The starting design is an antibody Fv directed at a DUF2000 domain-containing protein from Bacillota.

Target sequence: MKCIMIVDENLPTGIIANTTAALGISLASAVNGLIGKKLLDKDGRTHQGITNIPIPILTLSKEEIKVRYDELLEKQDEDIHVIGFSEIAQKSLNYDDYGVKLLGVSKSEINYLGLCLYGPKKKINKLTGNLKMLR

Starting design: VH: QVQLVQSGAEVKKPGASVKVSCKASGYTFTKLILNWVRQAPGQGLEWIGWILPKKGITKYNEKFKGRVTMTRDTSISTAYMELSRLRSDDTAVYYCATGSEEDYLLLGYWGQGTLVTVSS VL: DIQMTQSPSSLSASVGDRVTITCKASQNSSNNLAWFQQKPGKAPKALIYSTSKLQSGVPSRFSGSGSGTDFTLTISSLQPEDFATYYCQQWYNLVATFGQGTKLEIK

Structure prediction before any mutation:
């Protein structure tokens, strides 16, 4: 199993950071077992469990992210978890505002700041193997 | 310049139905939800529901589910709220209200209100 | 369903007083809370949205605060035109709920 995120590298750094944070929270809820156990340091302090898998962050343009997301949702491959973070979500005042705005738009009107993909390593590598790392 | 103009006052007998209209102007009618809120004499505000005109999607307060129907005619930018099986405690001023493109949920623009009186 | 409880139900105060009205939600919700002013015979007017954001054209003596279940509207120096009924209103899961109202009377 492999996880990757894809973001628009032209976004402000704070927006990229927030996008990947939101996607990470959604992934941890959608997929069990991604959070490791609590750990001790040599002073006996407890460290909260964090992700137990690598999460490489790759880049595409805004336009390419939309095409990729729309294709993945249309195919509905049961083996791949696909999570998108839209411009509508980023610009909404709260979750209810976000819900109303989504009801008013079609897929052609929605653009995405980032995606998270989680699934079998071979499938994820096939979808993402040619993408550049976020620098 | 957002305006919501409602139909005139109505007097109804118990058991009848009423249909109140709300004509919108000054914004793209299909983009925003349109809410209905009522206020009985001397009482507080009570949300009835909303309609999203683009797709006709509705959400109703559970208190009114089964008695309320919200519809719209996008060709004339008009929303309708129909309340059936009226009873005396449905006597109220009925308002339509909407938000803005910046905040879809803020009830910033209100119609003038429509008094519906239900009496024997 | 979320219930909204306002306190007090009525209040008498003098011009220049600081007035506080509270609103309590029956469960923790987002900070999607608004405050409205209504004068007799008129439609409500929005004062505050998103808990603390002042609506355009509303005097700065009005302010909102709170989070979770507890929210407050404050009028820092009451003016004669502030005589009205005040309502809180919250959105949760695309359902709107109003508080029962607070009638503000000037002594």
């Amino acid at each position: 199993m492999k996880c990757i995120m894809i973001v628009d590298e032209n976004l402000p750094t704070g927006i990229i950071a927030n996008t990947t944070a939101a996607l990470g929270i959604s992934l941890a809820s959608a997929v069990n077992g991604l959070i490791g156990k609590k750990l001790l340091d040599k002073d006996g302090r407890t460290h909260q469990g964090i992700t137990n898998i690598p999460i490489p962050i790759l880049t595409l343009s805004k336009e390419e992210i939309k095409v990729r997301y729309d294709e993945l949702l249309e195919k509905q491959d049961e083996d791949i978890h696909v999570i998108g973070f839209s411009e509508i979500a980023q610009k909404s005042l709260n979750y209810d505002d976000y819900g109303v705005k989504l009801l008013g738009v079609s897929k052609s009107e929605i653009n995405y700041l980032g995606l998270c993909l989680y699934g079998p390593k071979k499938k994820i590598n096939k979808l993402t193997g040619n993408l550049k790392m976020l620098r | 310049q957002v305006q919501l103009v409602q139909s005139g006052a109505e007097v109804k007998k118990p058991g009848a139905s009423v249909k109140v209209s709300c004509k919108a102007s000054g914004y793209t009618f299909t983009k925003l939800i349109l809410n209905w809120v009522r206020q009985a004499p001397g009482q507080g505000l009570e949300w009835i529901g909303w309609i999203l005109p683009k797709k006709g999607i509705t959400k109703y307060n559970e208190k009114f589910k089964g008695r309320v129907t919200m519809t719209r005619d996008t060709s004339i930018s008009t929303a309708y709220m129909e309340l059936s099986r009226l009873r005396s405690d449905d006597t109220a001023v009925y308002y339509c209200a909407t938000g803005s493109e910046e905040d879809y949920l803020l009830l910033g623009y209100w119609g003038q209100g429509t008094l519906v009186t239900v009496s024997s | 369903d979320i219930q909204m409880t306002q306190s007090p139900s009525s209040l008498s105060a003098s011009v220049g007083d600081r007035v506080t009205i509270t609103c309590k939600a029956s469960q923790n919700s987002s900070n999607n809370l608004a405050w409205f002013q209504q004068k007799p015979g008129k439609a409500p007017k929005a004062l505050i949205y998103s808990t603390s954001k002042l609506q355009s054209g509303v005097p700065s003596r009005f302010s909102g605060s709170g989070s979770g279940t507890d929210f407050t509207l404050t009028i820092s120096s009451l003016q004669p035109e502030d005589f009205a009924t005040y309502y809180c209103q919250q959105w949760y899961n695309l359902v709107a709920t109003f508080g029962q109202g607070t009638k503000l009377e000037i002594k």

Numbering is sequential along each chain, and residues without a VH or VL label belong to the target. Every structure and binding outcome described here is computed, not measured.

The Fv sits on a mostly helical patch. VH Ile33, Tyr104 and Leu105 and VL Leu94 surround Val100, while VH Leu52 rests on Leu103. The backbone of VL residues 92 to 94 hydrogen-bonds to Asp96. At one edge, VH Lys54 forms a salt bridge with Glu109; at the other, VH Asp103 and VL Asn32 meet the loop residues Leu93 and Asn94, respectively.

## Variant 1

VH p.Leu105His + VL p.Tyr92Asn is predicted to diminish binding. VH Leu105 packs against Asp96, Asp97 and Val100, and polar histidine may suit that spot less well. The variant cannot be placed reliably, so its contacts are unknown.

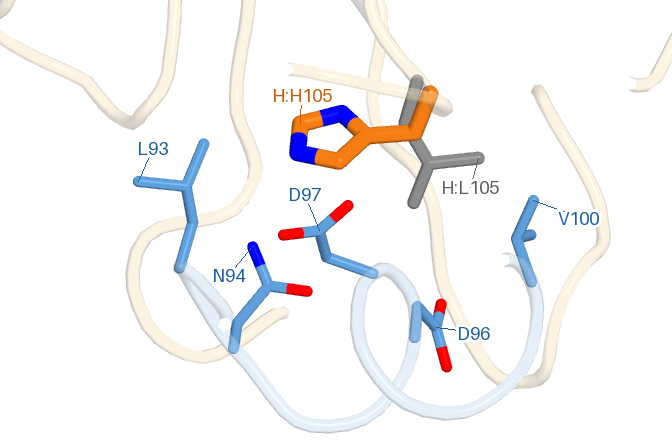
VH p.Leu105His near Asp96, Asp97 and Val100, with the old side chain gray, the new one orange and target residues blue. The close-ups each come from a single predicted structure, whose polar contacts are dashed; only those that persist from model to model count as bonds in the text.

## Variant 2

For VH p.Ile57Val + VL p.Tyr92Asp, the predicted effect is negative. VH Ile57 only grazes Leu103, whereas VL Tyr92 bonds to Asp96 through its backbone. An aspartate there could repel Asp96, although no dependable model emerges to show this.

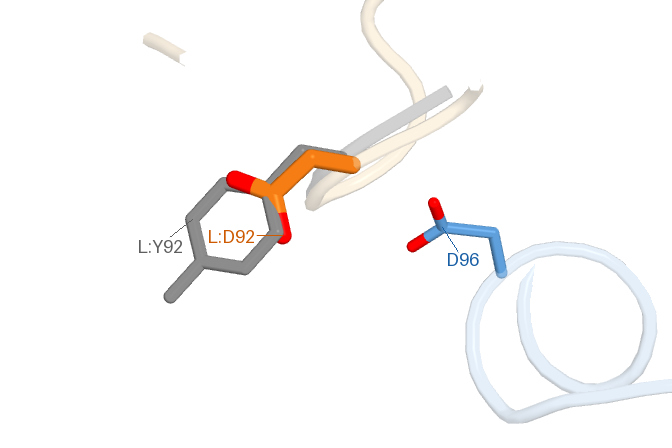
VL p.Tyr92Asp beside Asp96.

## Variant 3

VH p.Asp103Ser + VL p.Tyr92Arg is predicted to be advantageous and becomes the running best. Serine gives up packing on Leu93 but removes a negative charge near Asp97. VL Arg92 loses the backbone bond to Asp96, while VL Asn32 gains a hydrogen bond to that residue and VL Asn31 one to Asn94. Both mutations make the Fv less negative beside the target's aspartates, which may explain the gain.

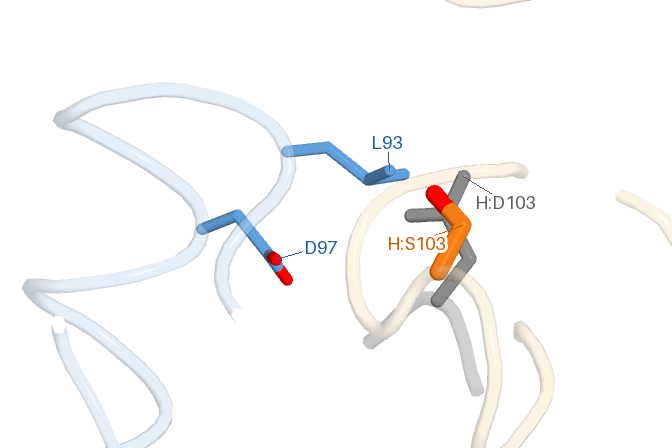
VH p.Asp103Ser with Leu93 and Asp97.

## Variant 4

With VH p.Tyr104Lys + VL p.Leu94Ile, predicted affinity is much lower, and the binding mode is unresolved. Both original residues pack on Val100, and their backbones bond to Asp97 and Asp96, respectively. Lysine might be repelled by Lys101, and isoleucine's branching might distort the VL loop.

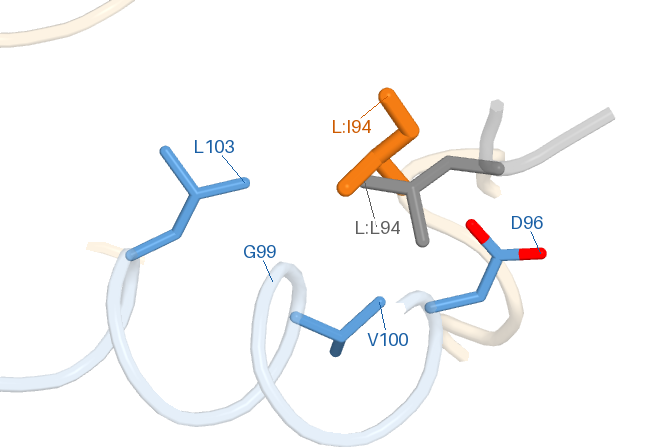
VL p.Leu94Ile with Asp96, Gly99, Val100 and Leu103.

## Variant 5

VH p.Ser103Gln + VL p.Ser30Lys is predicted to be severely damaging. The serines make only light contact, in VH with Leu93 and Asp97 and in VL with Asn94, Tyr95 and Asp96. Longer side chains may crowd this edge, but the model is too uncertain to tell.

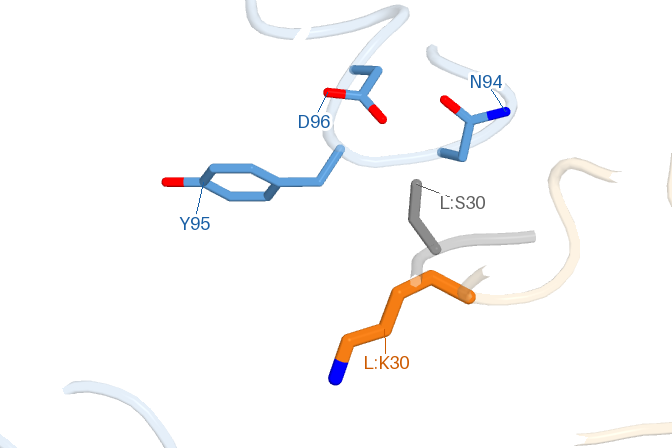
VL p.Ser30Lys with Asn94, Tyr95 and Asp96.

## Variant 6

Predicted binding is improved by VH p.Ile33Val + VH p.Lys55Asn, and both are carried forward. The smaller residues keep their predecessors' roles, with valine packing on Val100 and asparagine bonding to the Leu103 backbone. VH Trp50 now packs on Val100 and VL Ser50 on Leu93, perhaps outweighing the lost contacts of VH Leu105 with Asp97 and VL Asn31 with Asn94.

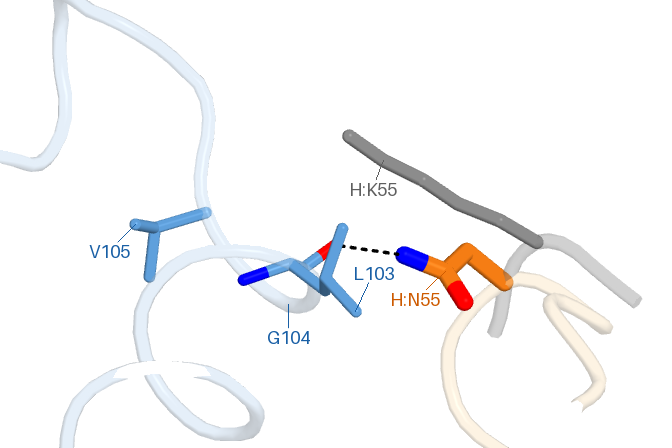
VH p.Lys55Asn with Leu103, Gly104 and Val105.

## Variant 7

VH p.Asn55Lys + VL p.Arg92Tyr, which restores two starting residues, lowers predicted affinity relative to the running best. The hydrogen bond from VH position 55 to Leu103 disappears, as does that from VH Lys54 to Gly104. Tyrosine, like arginine, only brushes Asp96, so the visible losses lie in VH, though the missing positive charge in VL may also matter.

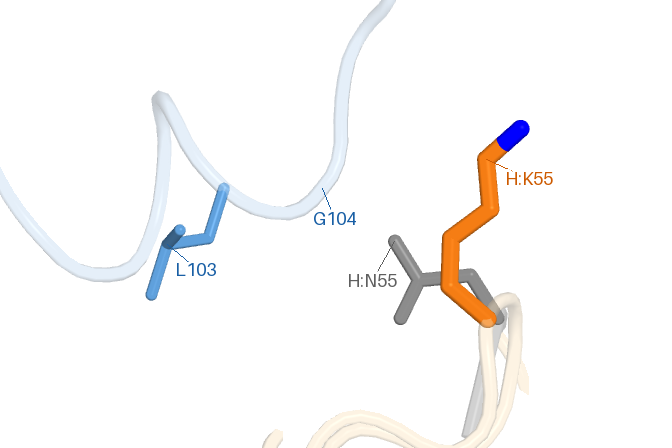
VH p.Asn55Lys beside Leu103 and Gly104.

## Variant 8

The predicted effect of VH p.Trp50Ile + VH p.Lys54Leu is strongly negative, with no credible placement on the target. Isoleucine offers less surface than the tryptophan spanning Val100 and Leu103. Leucine can replace neither the salt bridge to Glu109 nor the lysine's bond to the Gly104 backbone.

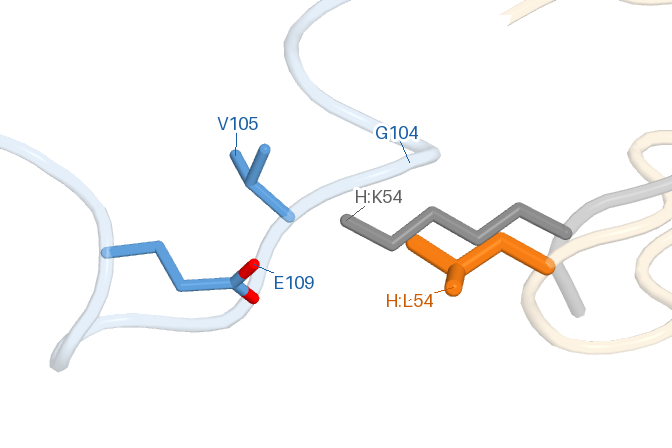
VH p.Lys54Leu with Gly104, Val105 and Glu109.

## Variant 9

VH p.Leu105Ser + VL p.Tyr49Leu is predicted to diminish binding sharply. VH Leu105 packs on Asp96 and Val100, and the framework residue VL Tyr49 on Leu93. Shrinking both plausibly strips away nonpolar contact, although the new arrangement is undetermined.

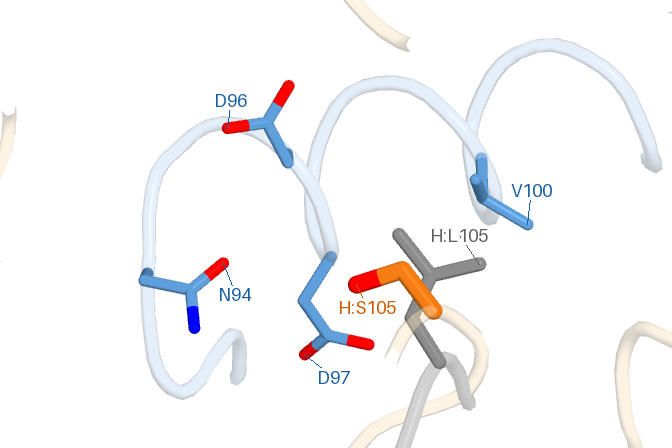
VH p.Leu105Ser with Asn94, Asp96, Asp97 and Val100.

## Variant 10

Predicted binding is reduced with VH p.Ile57Lys + VH p.Glu101Leu. Lysine still packs on Leu103, and leucine, like glutamate, only skims Lys101. These contacts do not explain the decline; a charge beside Leu103 or lost attraction to Lys101 might.

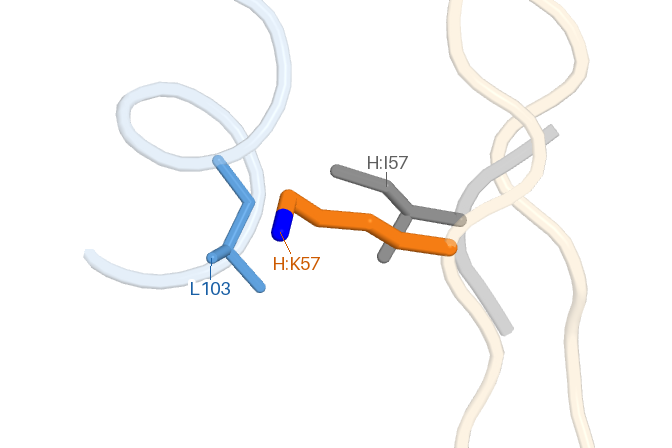
VH p.Ile57Lys against Leu103.

## Variant 11

VH p.Tyr104Asp + VL p.Lys53Val is predicted to be damaging. Aspartate keeps the backbone bond to Asp97 but loses packing on Val100 and Lys101 and brings a like charge close to Asp97. VL positions 53 and 50 also lose contact with Leu93. A new hydrogen bond from VH Ser103 to Asp97 apparently cannot compensate.

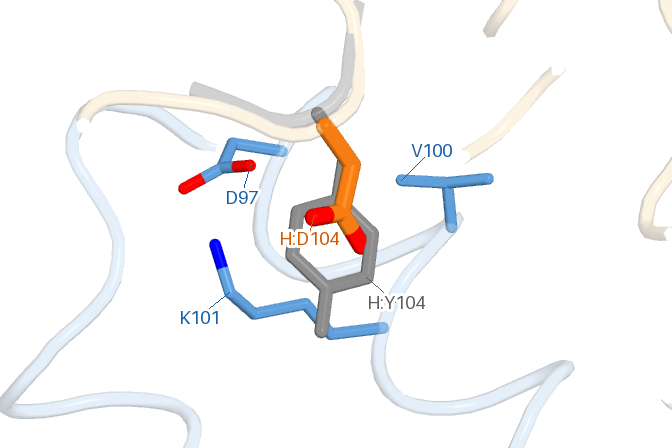
VH p.Tyr104Asp with Asp97, Val100 and Lys101.

## Variant 12

VH p.Ser103Asp + VH p.Tyr104Leu leaves predicted binding essentially unchanged, and the running best stands. Leucine reproduces tyrosine's backbone bond to Asp97 and its packing on Val100 and Lys101, suggesting that a ring is unnecessary. Aspartate regains packing on Leu93 but again lies near the negative Asp97, so gains and costs may cancel.

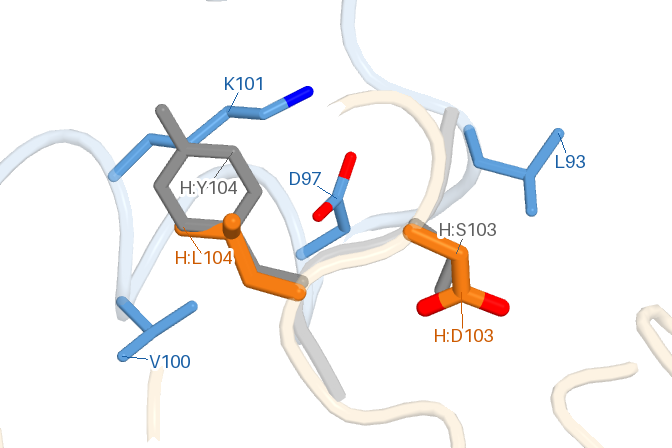
VH p.Ser103Asp + VH p.Tyr104Leu with Leu93, Asp97, Val100 and Lys101.

## Variant 13

For VH p.Leu105Asn + VL p.Trp91His, predicted affinity is far lower, and the complex cannot be modelled with confidence. Both original residues pack on Asp96, and the leucine also on Val100. As with histidine and serine, a polar residue at VH position 105 accompanies a loss, though always alongside another mutation.

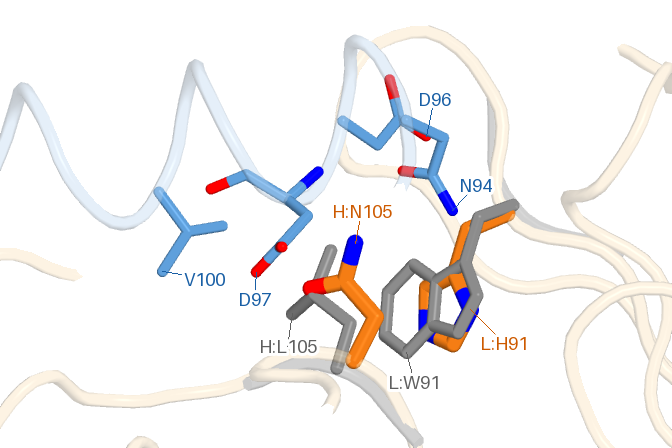
VH p.Leu105Asn + VL p.Trp91His with Asn94, Asp96, Asp97 and Val100.

## Variant 14

VH p.Trp50Gly + VH p.Ile57Met has a markedly negative predicted effect. Methionine preserves packing on Leu103, but glycine loses the tryptophan's contacts with Val100 and Leu103. VL Leu94 also leaves Val100 and VL Ser50 leaves Leu93, although VL Asn31 regains its bond to Asn94. The gap left by the ring is the likeliest cause.

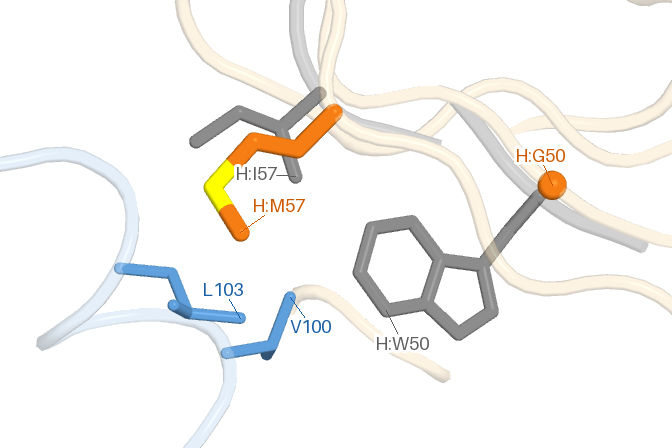
VH p.Trp50Gly + VH p.Ile57Met with Val100 and Leu103.

## Variant 15

VH p.Tyr104Leu + VL p.Asn32Ser is predicted to boost binding and becomes the running best. Leucine again keeps tyrosine's contacts. VL Ser32 gives up hydrogen bonds to Asn94 and Asp96, and VL Ser50 loosens from Leu93, but VL Ser30 now packs on Tyr95 and bonds to Asp96. The smaller residue may let this VL loop settle differently, though neither mutation is tested alone.

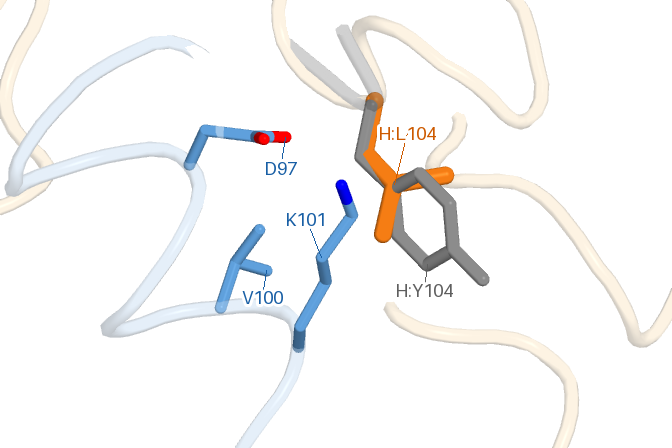
VH p.Tyr104Leu with Asp97, Val100 and Lys101.

## Variant 16

Predicted binding is reduced by VL p.Ser30Thr + VL p.Ser50Trp. Tryptophan packs on Leu93, but threonine loses the serine's contacts with Tyr95 and Asp96 and merely grazes Asn94. VH Leu104 also loses its backbone bond to Asp97, suggesting that the added bulk shifts the Fv.

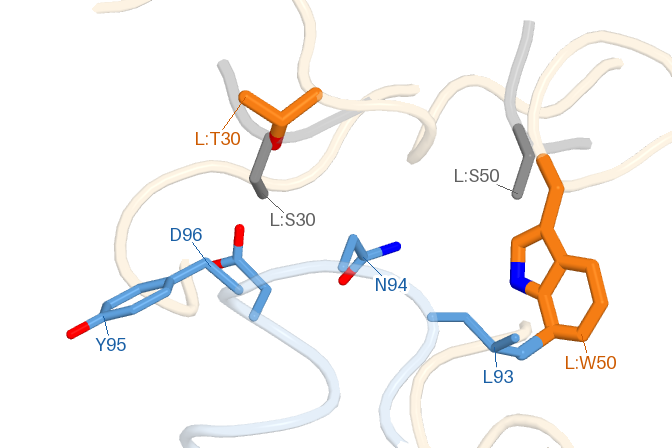
VL p.Ser30Thr + VL p.Ser50Trp with Leu93, Asn94, Tyr95 and Asp96.

## The resulting design

The best design overall is variant 15, which carries VH p.Ile33Val + p.Lys55Asn + p.Asp103Ser + p.Tyr104Leu and VL p.Asn32Ser + p.Tyr92Arg. Its predicted binding is much improved over the start, with moderate confidence in the modelled interface.

Final design: VH: QVQLVQSGAEVKKPGASVKVSCKASGYTFTKLVLNWVRQAPGQGLEWIGWILPKNGITKYNEKFKGRVTMTRDTSISTAYMELSRLRSDDTAVYYCATGSEESLLLLGYWGQGTLVTVSS VL: DIQMTQSPSSLSASVGDRVTITCKASQNSSNSLAWFQQKPGKAPKALIYSTSKLQSGVPSRFSGSGSGTDFTLTISSLQPEDFATYYCQQWRNLVATFGQGTKLEIK

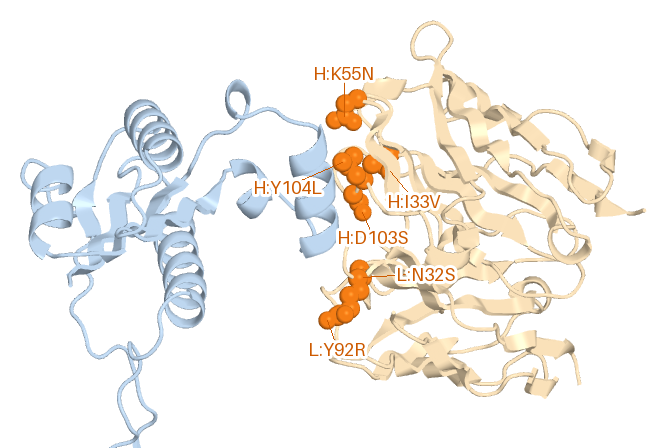
The final complex, with the target pale blue, the Fv pale orange and side chains that differ from the start as orange spheres.

## What the target wants from a binder

The predictions favor substantial nonpolar side chains over Val100 and Leu103, supplied by VH Trp50, Leu52, Ile57, Leu104 and Leu105 and VL Leu94, with VL Tyr49 covering Leu93. Asp96 is held by packing from VL Trp91 and by hydrogen bonds from VL Ser30 and the backbone of VL Asn93 and Leu94. At the opposite edge, the models favor a positive VH Lys54 for Glu109 and a compact polar VH Asn55 for the Leu103 backbone.

Because mutations are always paired, individual preferences remain inferences. The predictions favor keeping VL positions 30 and 32 and VH position 103 small. They argue against shrinking VH Trp50, placing polar residues at VH position 105 or charges at VH position 104, and adding acidic residues near Asp96 and Asp97, although aspartate at VH position 103 appears tolerated alongside VH Leu104.